The target is a DUF4440 domain-containing protein from Acidobacteriaceae.

Target sequence: MTFRGFLLIGCISVLGIPACHAQACPSTNTLPELIKALDDAVSGPGNKDRTCLRGLMAPDAKLIPVSKSPEGKWESQPLTVEDWVTRVAKRGDKEFYERQVKYSSQTFGQIAQIWSTFEIRPTPDGKAMARGINAIQAIREGPGDGSGWKVTQIIWKDESPGDPVRAKDLP

Starting nanobody, numbered sequentially along the chain: QVQLVESGGGLVQAGDSLRLSCAASGRTFSIRAMGWFRQAPGKERERVASIYSFNGSTDYADSVKGRFTISRDNAKRTLYLQMNTLKPEDTAVYYCAADRMFVYDYWGQGTQVTVSS

Predicted complex (target, then binder):
Amino acid sequence: MTFRGFLLIGCISVLGIPACHAQACPSTNTLPELIKALDDAVSGPGNKDRTCLRGLMAPDAKLIPVSKSPEGKWESQPLTVEDWVTRVAKRGDKEFYERQVKYSSQTFGQIAQIWSTFEIRPTPDGKAMARGINAIQAIREGPGDGSGWKVTQIIWKDESPGDPVRAKDLP
Amino acid sequence: QVQLVESGGGLVQAGDSLRLSCAASGRTFSIRAMGWFRQAPGKERERVASIYSFNGSTDYADSVKGRFTISRDNAKRTLYLQMNTLKPEDTAVYYCAADRMFVYDYWGQGTQVTVSS
Repeated sequence: MTFRGFLLIGCISVLGIPACHAQACPSTNTLPELIKALDDAVSGPGNKDRTCLRGLMAPDAKLIPVSKSPEGKWESQPLTVEDWVTRVAKRGDKEFYERQVKYSSQTFGQIAQIWSTFEIRPTPDGKAMARGINAIQAIREGPGDGSGWKVTQIIWKDESPGDPVRAKDLP
Repeated sequence: QVQLVESGGGLVQAGDSLRLSCAASGRTFSIRAMGWFRQAPGKERERVASIYSFNGSTDYADSVKGRFTISRDNAKRTLYLQMNTLKPEDTAVYYCAADRMFVYDYWGQGTQVTVSS
């Protein structure tokens, strides 16, 4: 993995000094911008380019689903960002769409936590195929290029009939 | 590490009913949906019905709406497909599948349903 941080997308010429547009990925100066950027970066075809998703993640960010085993034990399986990307790519061109439908946050300087209800759909207007809670931890990286809110961890749990999302977390 | 085993297939006459079962066992994380798929000879595999874990809602292919019903028994970890008013066009191998984290990774070996006219 030797090619990291290739930022020059859409640059025109080596001879001239063009104004390069490094707008492949949205800014995340606010938590609402981070949430929208996450929804957009996750949604779409399974084999979608994930450059923007990677850019939203702090180094070594962890993605942690929590579910119950058949034996009734609560378990987690921490994933790296690359684990998640590789898994979802198995969908090929099949799409899914995630949206955070209600969230709240707490911030203190450069740290934040977000409690967010997500829905996942196979089409933008289709029936939901999953709903649950994302517990998001974020850090605001310093001034300069690449500044903004980045995710350090997302722990999530799907809703089930025996463990419904609470009314206060619904829109 | 989910294992899926279908049963209940067979030869029936048009207009008959048949109930397929799928026993699920093994270790699961983030199973978001289970479904029935079918594949007729020379055709691509198609989704027949889905049931979603979070609220139990269901979805059906147009060709089976009103005739087929997907259901599950969480205590027995069993998925069902009730197939009523069977037609020769329903002849296929039927597969049970589970969607783990956006991917139908787990499949049974299939059960043959043959509907004679």

All structures, and all judgments of whether a substitution strengthens, weakens or maintains binding, are computed rather than measured.

The substitution N55D ranks far lower than the starting nanobody. Asn55, in CDR2, has no stable contact with the target, and the Asp55 variant cannot be placed reliably. The substitution adds a negative charge with little change in shape, but no lost contact explains the result. The starting sequence remains the working design.

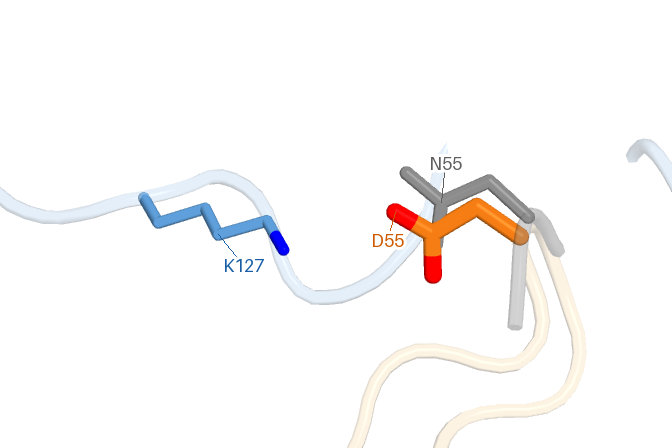
N55D near target Lys127, with the old side chain in gray, the new one in orange and target residues in blue. Here and below, any dashes link polar atoms that lie close in one sampled model; only those that persist from model to model count as bonds in the text.

Combining G26K in CDR1 with F102G in CDR3 is predicted to be damaging. Binder Gly26 only grazes target Pro70, whereas Phe102 packs against target Val88, Arg91, Phe96 and Ile120 and forms a backbone hydrogen bond with Arg91. The variant has no dependable binding model. Loss of the aromatic ring from a largely nonpolar site is a plausible cause, although the added lysine may also contribute.

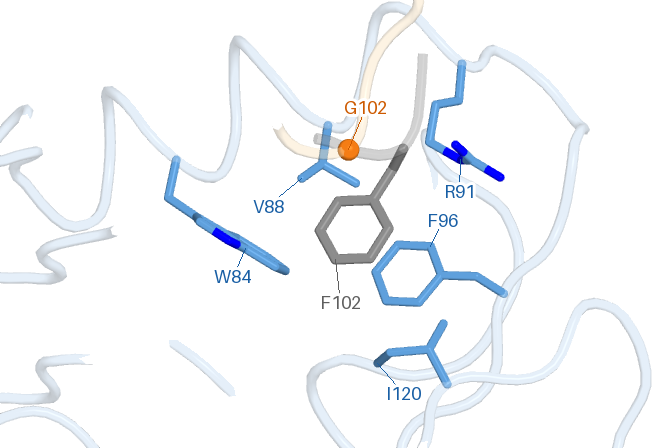
F102G with target Trp84, Val88, Arg91, Phe96 and Ile120.

A variant carrying G26D, F102A and V103I ranks lower than the working design, and its position on the target is uncertain. Alanine offers only a methyl group in place of the large Phe102 side chain, and isoleucine enlarges binder Val103, which lies against target Lys90. Reduced packing at position 102 could again be responsible, but the three effects cannot be separated.

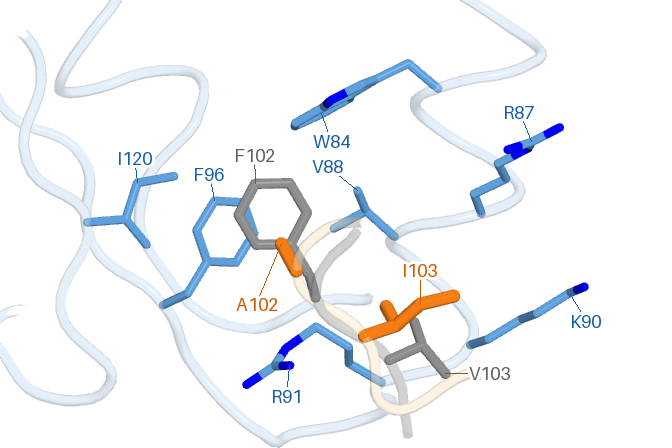
F102A and V103I among target residues including Val88, Lys90, Arg91, Phe96 and Ile120.

For R32P with F102L, the predicted effect is strongly negative. Arg32, in CDR1, rests on target Ala130 and Asp158 and forms a salt bridge with the latter. Proline cannot supply that charge and restricts the backbone, while leucine keeps binder position 102 hydrophobic but lacks a flat ring. No reliable complex emerges, and either substitution could be at fault.

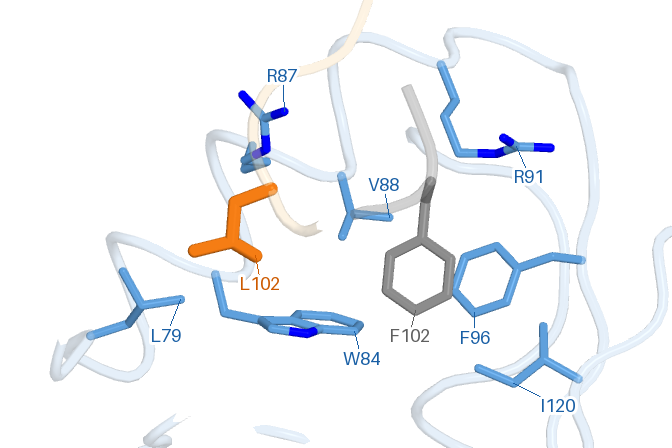
F102L, with the variant overlaid on the earlier pose, near target Trp84, Val88, Arg91, Phe96 and Ile120.

Y52M alone is expected to reduce affinity sharply. Tyr52, in CDR2, packs against target Met129, and with methionine in its place the nanobody has no well-defined pose. A rigid aromatic face may support the target's flexible methionine, or the CDR2 loop itself, better than another flexible chain can.

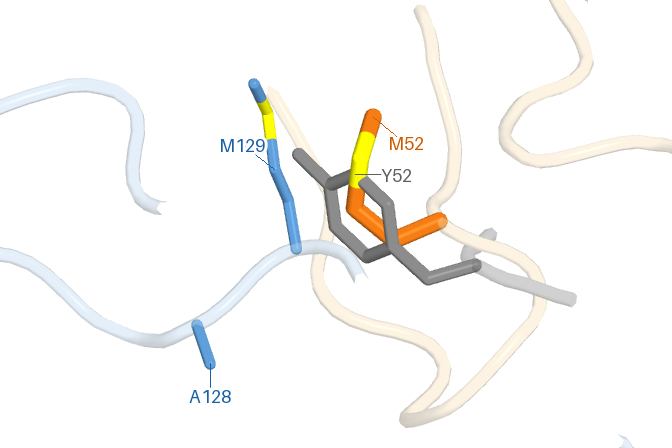
Y52M beside target Ala128 and Met129.

S53N, at the next position in CDR2, is predicted to be advantageous and enters the working design. Binder Ser53 makes glancing contact with target Pro161, and Asn53 brushes both Ser160 and Pro161. Elsewhere, binder Phe29 gains packing against target Gln77. The longer polar side chain may suit this edge of the interface, but its contacts are so light that a small adjustment in how the nanobody sits is also plausible.

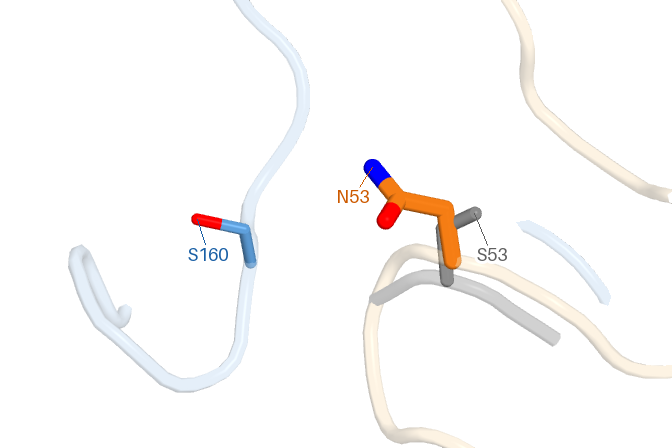
S53N beside target Ser160.

With F54L, the nanobody ranks far below the updated working design. Phe54, in CDR2, covers target Ala128, Met129, Ala130, Arg131 and Glu159, and leucine retains all but Glu159. CDR3 also adjusts: Phe102 leaves target Met129 and Ala130 and meets Trp84, while binder Arg100 and Met101 gain backbone hydrogen bonds to target Arg87. These gains apparently do not compensate, which suggests that a broad ring fits this target strand better than a branched aliphatic group.

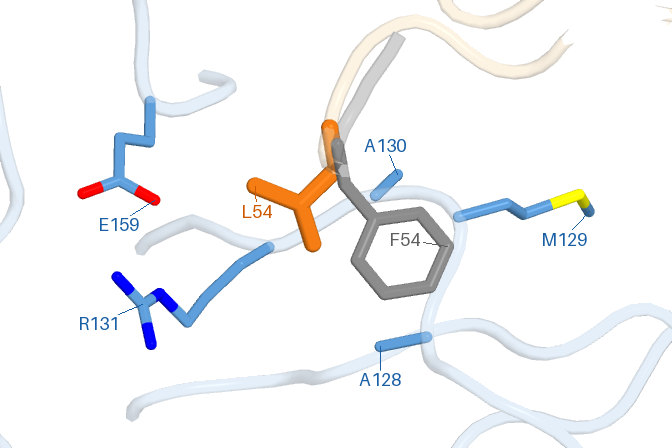
F54L, with the earlier binder overlaid on the new pose, against target Ala128, Met129, Ala130, Arg131 and Glu159.

Pairing F29V with F102G has a strongly negative predicted effect. In the working design, Phe29 of CDR1 lies across target Pro65, Ser67, Glu75, Ser76 and Gln77, and binder Phe102 now packs against target Ile120, Met129 and Ala130. Removing both rings probably weakens two separate patches at once, but the variant yields no trustworthy pose and neither substitution is isolated.

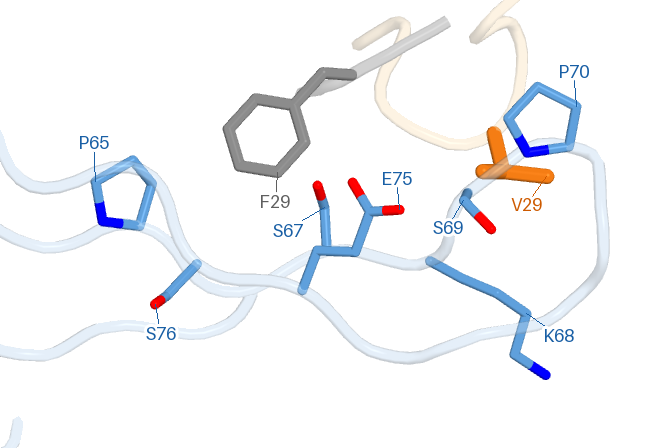
F29V, with the variant overlaid on the earlier pose, near target Pro65, Ser67, Glu75 and Ser76.

S30V together with F54L is predicted to be highly damaging. Ser30, in CDR1, has a backbone hydrogen bond to target Ser67, whose fate is unclear because the variant cannot be positioned with confidence. F54L ranks far lower on its own and could account for the result, so little can be concluded about valine at binder position 30.

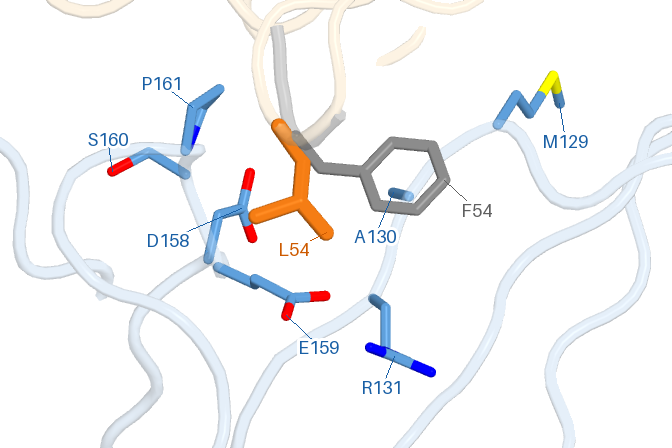
F54L, with the variant overlaid on the earlier pose, near target Met129, Ala130, Arg131, Asp158 and Glu159.

The combination of N53S, M101F and V103G ranks much lower. The reversion undoes the favorable substitution at binder position 53. In CDR3, Met101 packs against target Leu79, Trp84 and Arg87, whereas Phe101 meets target Pro65 and Trp156. Binder Val103 contacts target Arg87, Lys90 and Arg91, but glycine only skims Arg91. The pose shifts, bringing binder Phe102 onto target Leu79 and Trp84 and moving binder Phe29 from target Ser76 and Gln77 toward Ser69. Redistributing bulk within CDR3 may unseat it from the target helix, though no single substitution can be blamed.

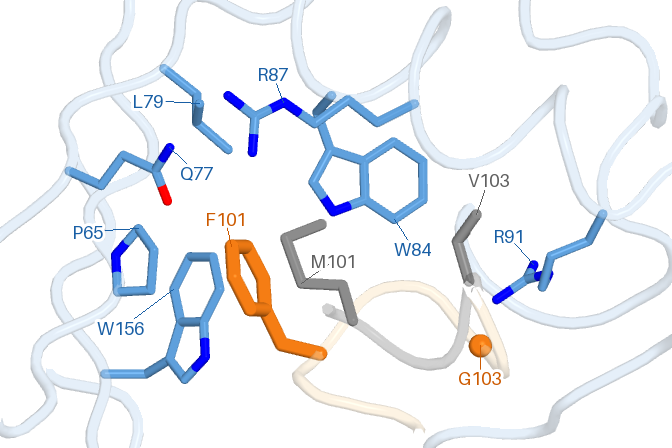
M101F and V103G with target Pro65, Leu79, Trp84, Arg87, Arg91 and Trp156.

S30G with G56D is expected to enhance affinity, and both are carried forward. Binder Gly30 preserves the backbone hydrogen bond to target Ser67, which needs no serine side chain on the binder. In CDR2, Gly56 has no persistent contact, while Asp56 lightly touches target Pro161. Glycine may let CDR1 settle more easily, but the contacts neither explain the gain well nor show which substitution provides it.

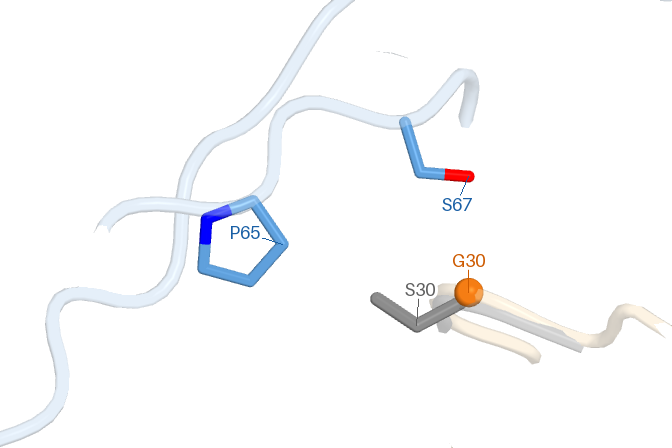
S30G beside target Pro65 and Ser67.

In this new background, N55D is predicted to be strongly damaging. Binder Asn55 grazes target Pro161, and Asp55 grazes both Lys127 and Pro161. Binder Thr28 gains packing against target Pro70, and binder Asp105 gains a salt bridge with target Lys90. These contacts do not account for the decline. Aspartate at position 55 is disfavored in both backgrounds, so a nearby target lysine does not guarantee that an acidic side chain will help.

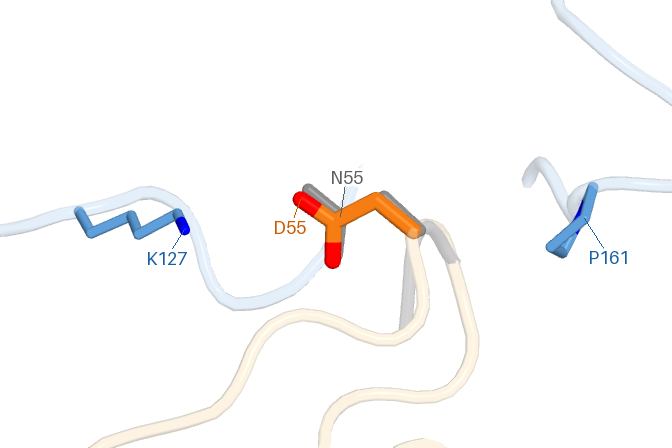
N55D with target Lys127 and Pro161.

F29V with M101L is predicted to be tolerated, ranking about level with the working design, which stays unchanged. Binder Val29 keeps most of the phenylalanine's partners, exchanging target Ser67 for Val66. At binder position 101, leucine contacts target Trp84, Arg87 and Val88, where methionine contacts Leu79 and Arg87. Binder Arg27 trades its salt bridge with target Glu75 for a hydrogen bond to the Ser76 backbone, and the backbone hydrogen bonds from binder Gly30 and Thr58 to target Ser67 and Lys127, respectively, disappear. Gains and losses seem to balance, and position 29 appears not to require a ring.

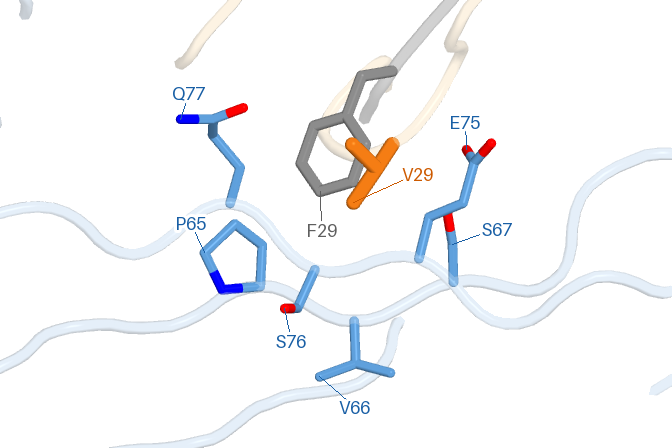
F29V against target Pro65, Val66, Ser67, Glu75, Ser76 and Gln77.

A variant with F29V, R100F and M101L ranks higher and becomes the working design. Binder Arg100 lies against target Arg87, placing two positive charges close together, whereas Phe100 packs against target Gln77, Leu79 and Arg87. Binder Leu101 now meets target Trp156, and binder Asp105 gains a salt bridge with target Lys90. The changes at binder positions 27, 29, 30 and 58 match those in the preceding variant. Because the two variants differ only by R100F, that substitution accounts for the gain in this background, probably by replacing charge repulsion with nonpolar packing.

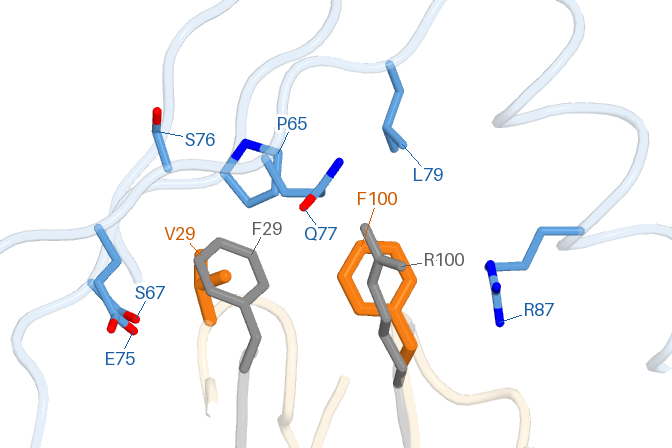
F29V and R100F with target Pro65, Ser67, Glu75, Ser76, Gln77, Leu79 and Arg87.

Introducing Y52E, F54I and V103P together is expected to reduce affinity greatly. The variant lacks both CDR2 rings that cover target Met129 and its neighbors, and proline replaces the binder valine that rests on target Arg87, Lys90 and Arg91. No reliable pose is obtained. The loss of the rings agrees with the results for Y52M and F54L, although the added charge and the constrained CDR3 backbone may also matter.

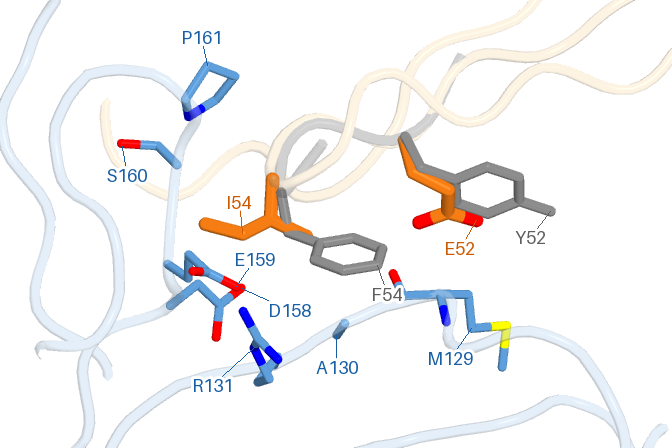
F54I and Y52E, with the variant overlaid on the earlier pose, near target Met129, Ala130, Arg131, Asp158 and Glu159.

For G30T, the predicted effect is large and negative. Binder Gly30 sits lightly against target Pro65 and Ser67, whereas threonine packs against target Gln77. Binder Val29 gains contact with target Ser67, binder Arg27 loses its packing against target Glu75, and binder Leu101 moves from target Trp156 to Trp84 and Val88. A side chain that branches next to the backbone may crowd or reshape CDR1, with consequences that reach CDR3. Glycine is retained.

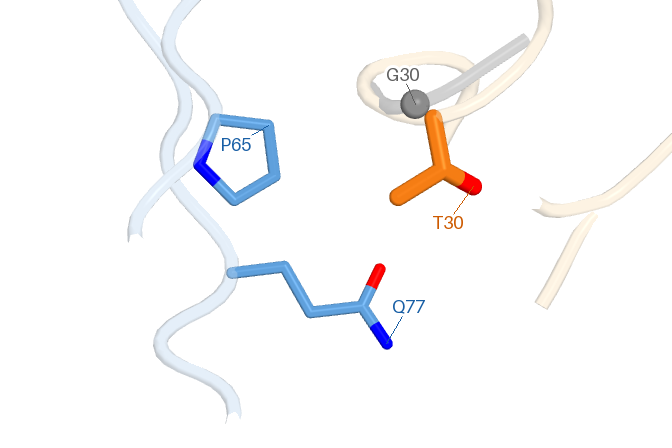
G30T beside target Pro65 and Gln77.

The best design overall carries F29V, S30G, S53N, G56D, R100F and M101L. It ranks far higher than the starting nanobody, and its interface is predicted with confidence.

Final sequence: QVQLVESGGGLVQAGDSLRLSCAASGRTVGIRAMGWFRQAPGKERERVASIYNFNDSTDYADSVKGRFTISRDNAKRTLYLQMNTLKPEDTAVYYCAADFLFVYDYWGQGTQVTVSS

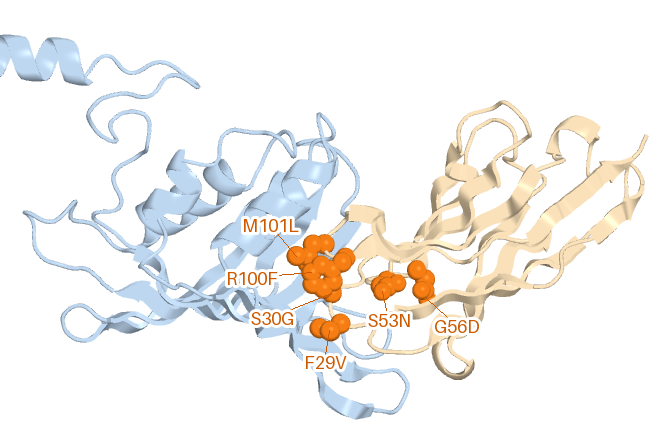
The whole final complex, with the target in pale blue, the binder in pale orange and the side chains that differ from the start as orange spheres.

For this target, the predictions favor aromatic side chains at binder positions 52 and 54, covering target Met129 and its neighbors. In CDR3 they favor a hydrophobic stretch: Phe100 against target Gln77, Leu79 and Arg87, leucine or methionine at position 101, Phe102 against target Ile120, Met129 and Ala130, and Val103 along the target helix. The case for Phe102 and Val103 rests on their contacts and on variants with several substitutions. In CDR1, valine or phenylalanine serves at position 29, beside a small residue at 30. Asparagine is preferred to serine at 53, and Asp56 is favorable in combination with Gly30.

Complementary charges surround this packing in the model, with binder Arg32 paired with target Asp158, binder Asp105 with target Arg87 and Lys90, and the nanobody's framework Arg77 with target Glu71, though none is tested alone. The predictions argue against removing the CDR2 rings, shrinking binder Phe102, placing aspartate at position 55 or threonine at 30, and keeping a positive charge at position 100 next to target Arg87.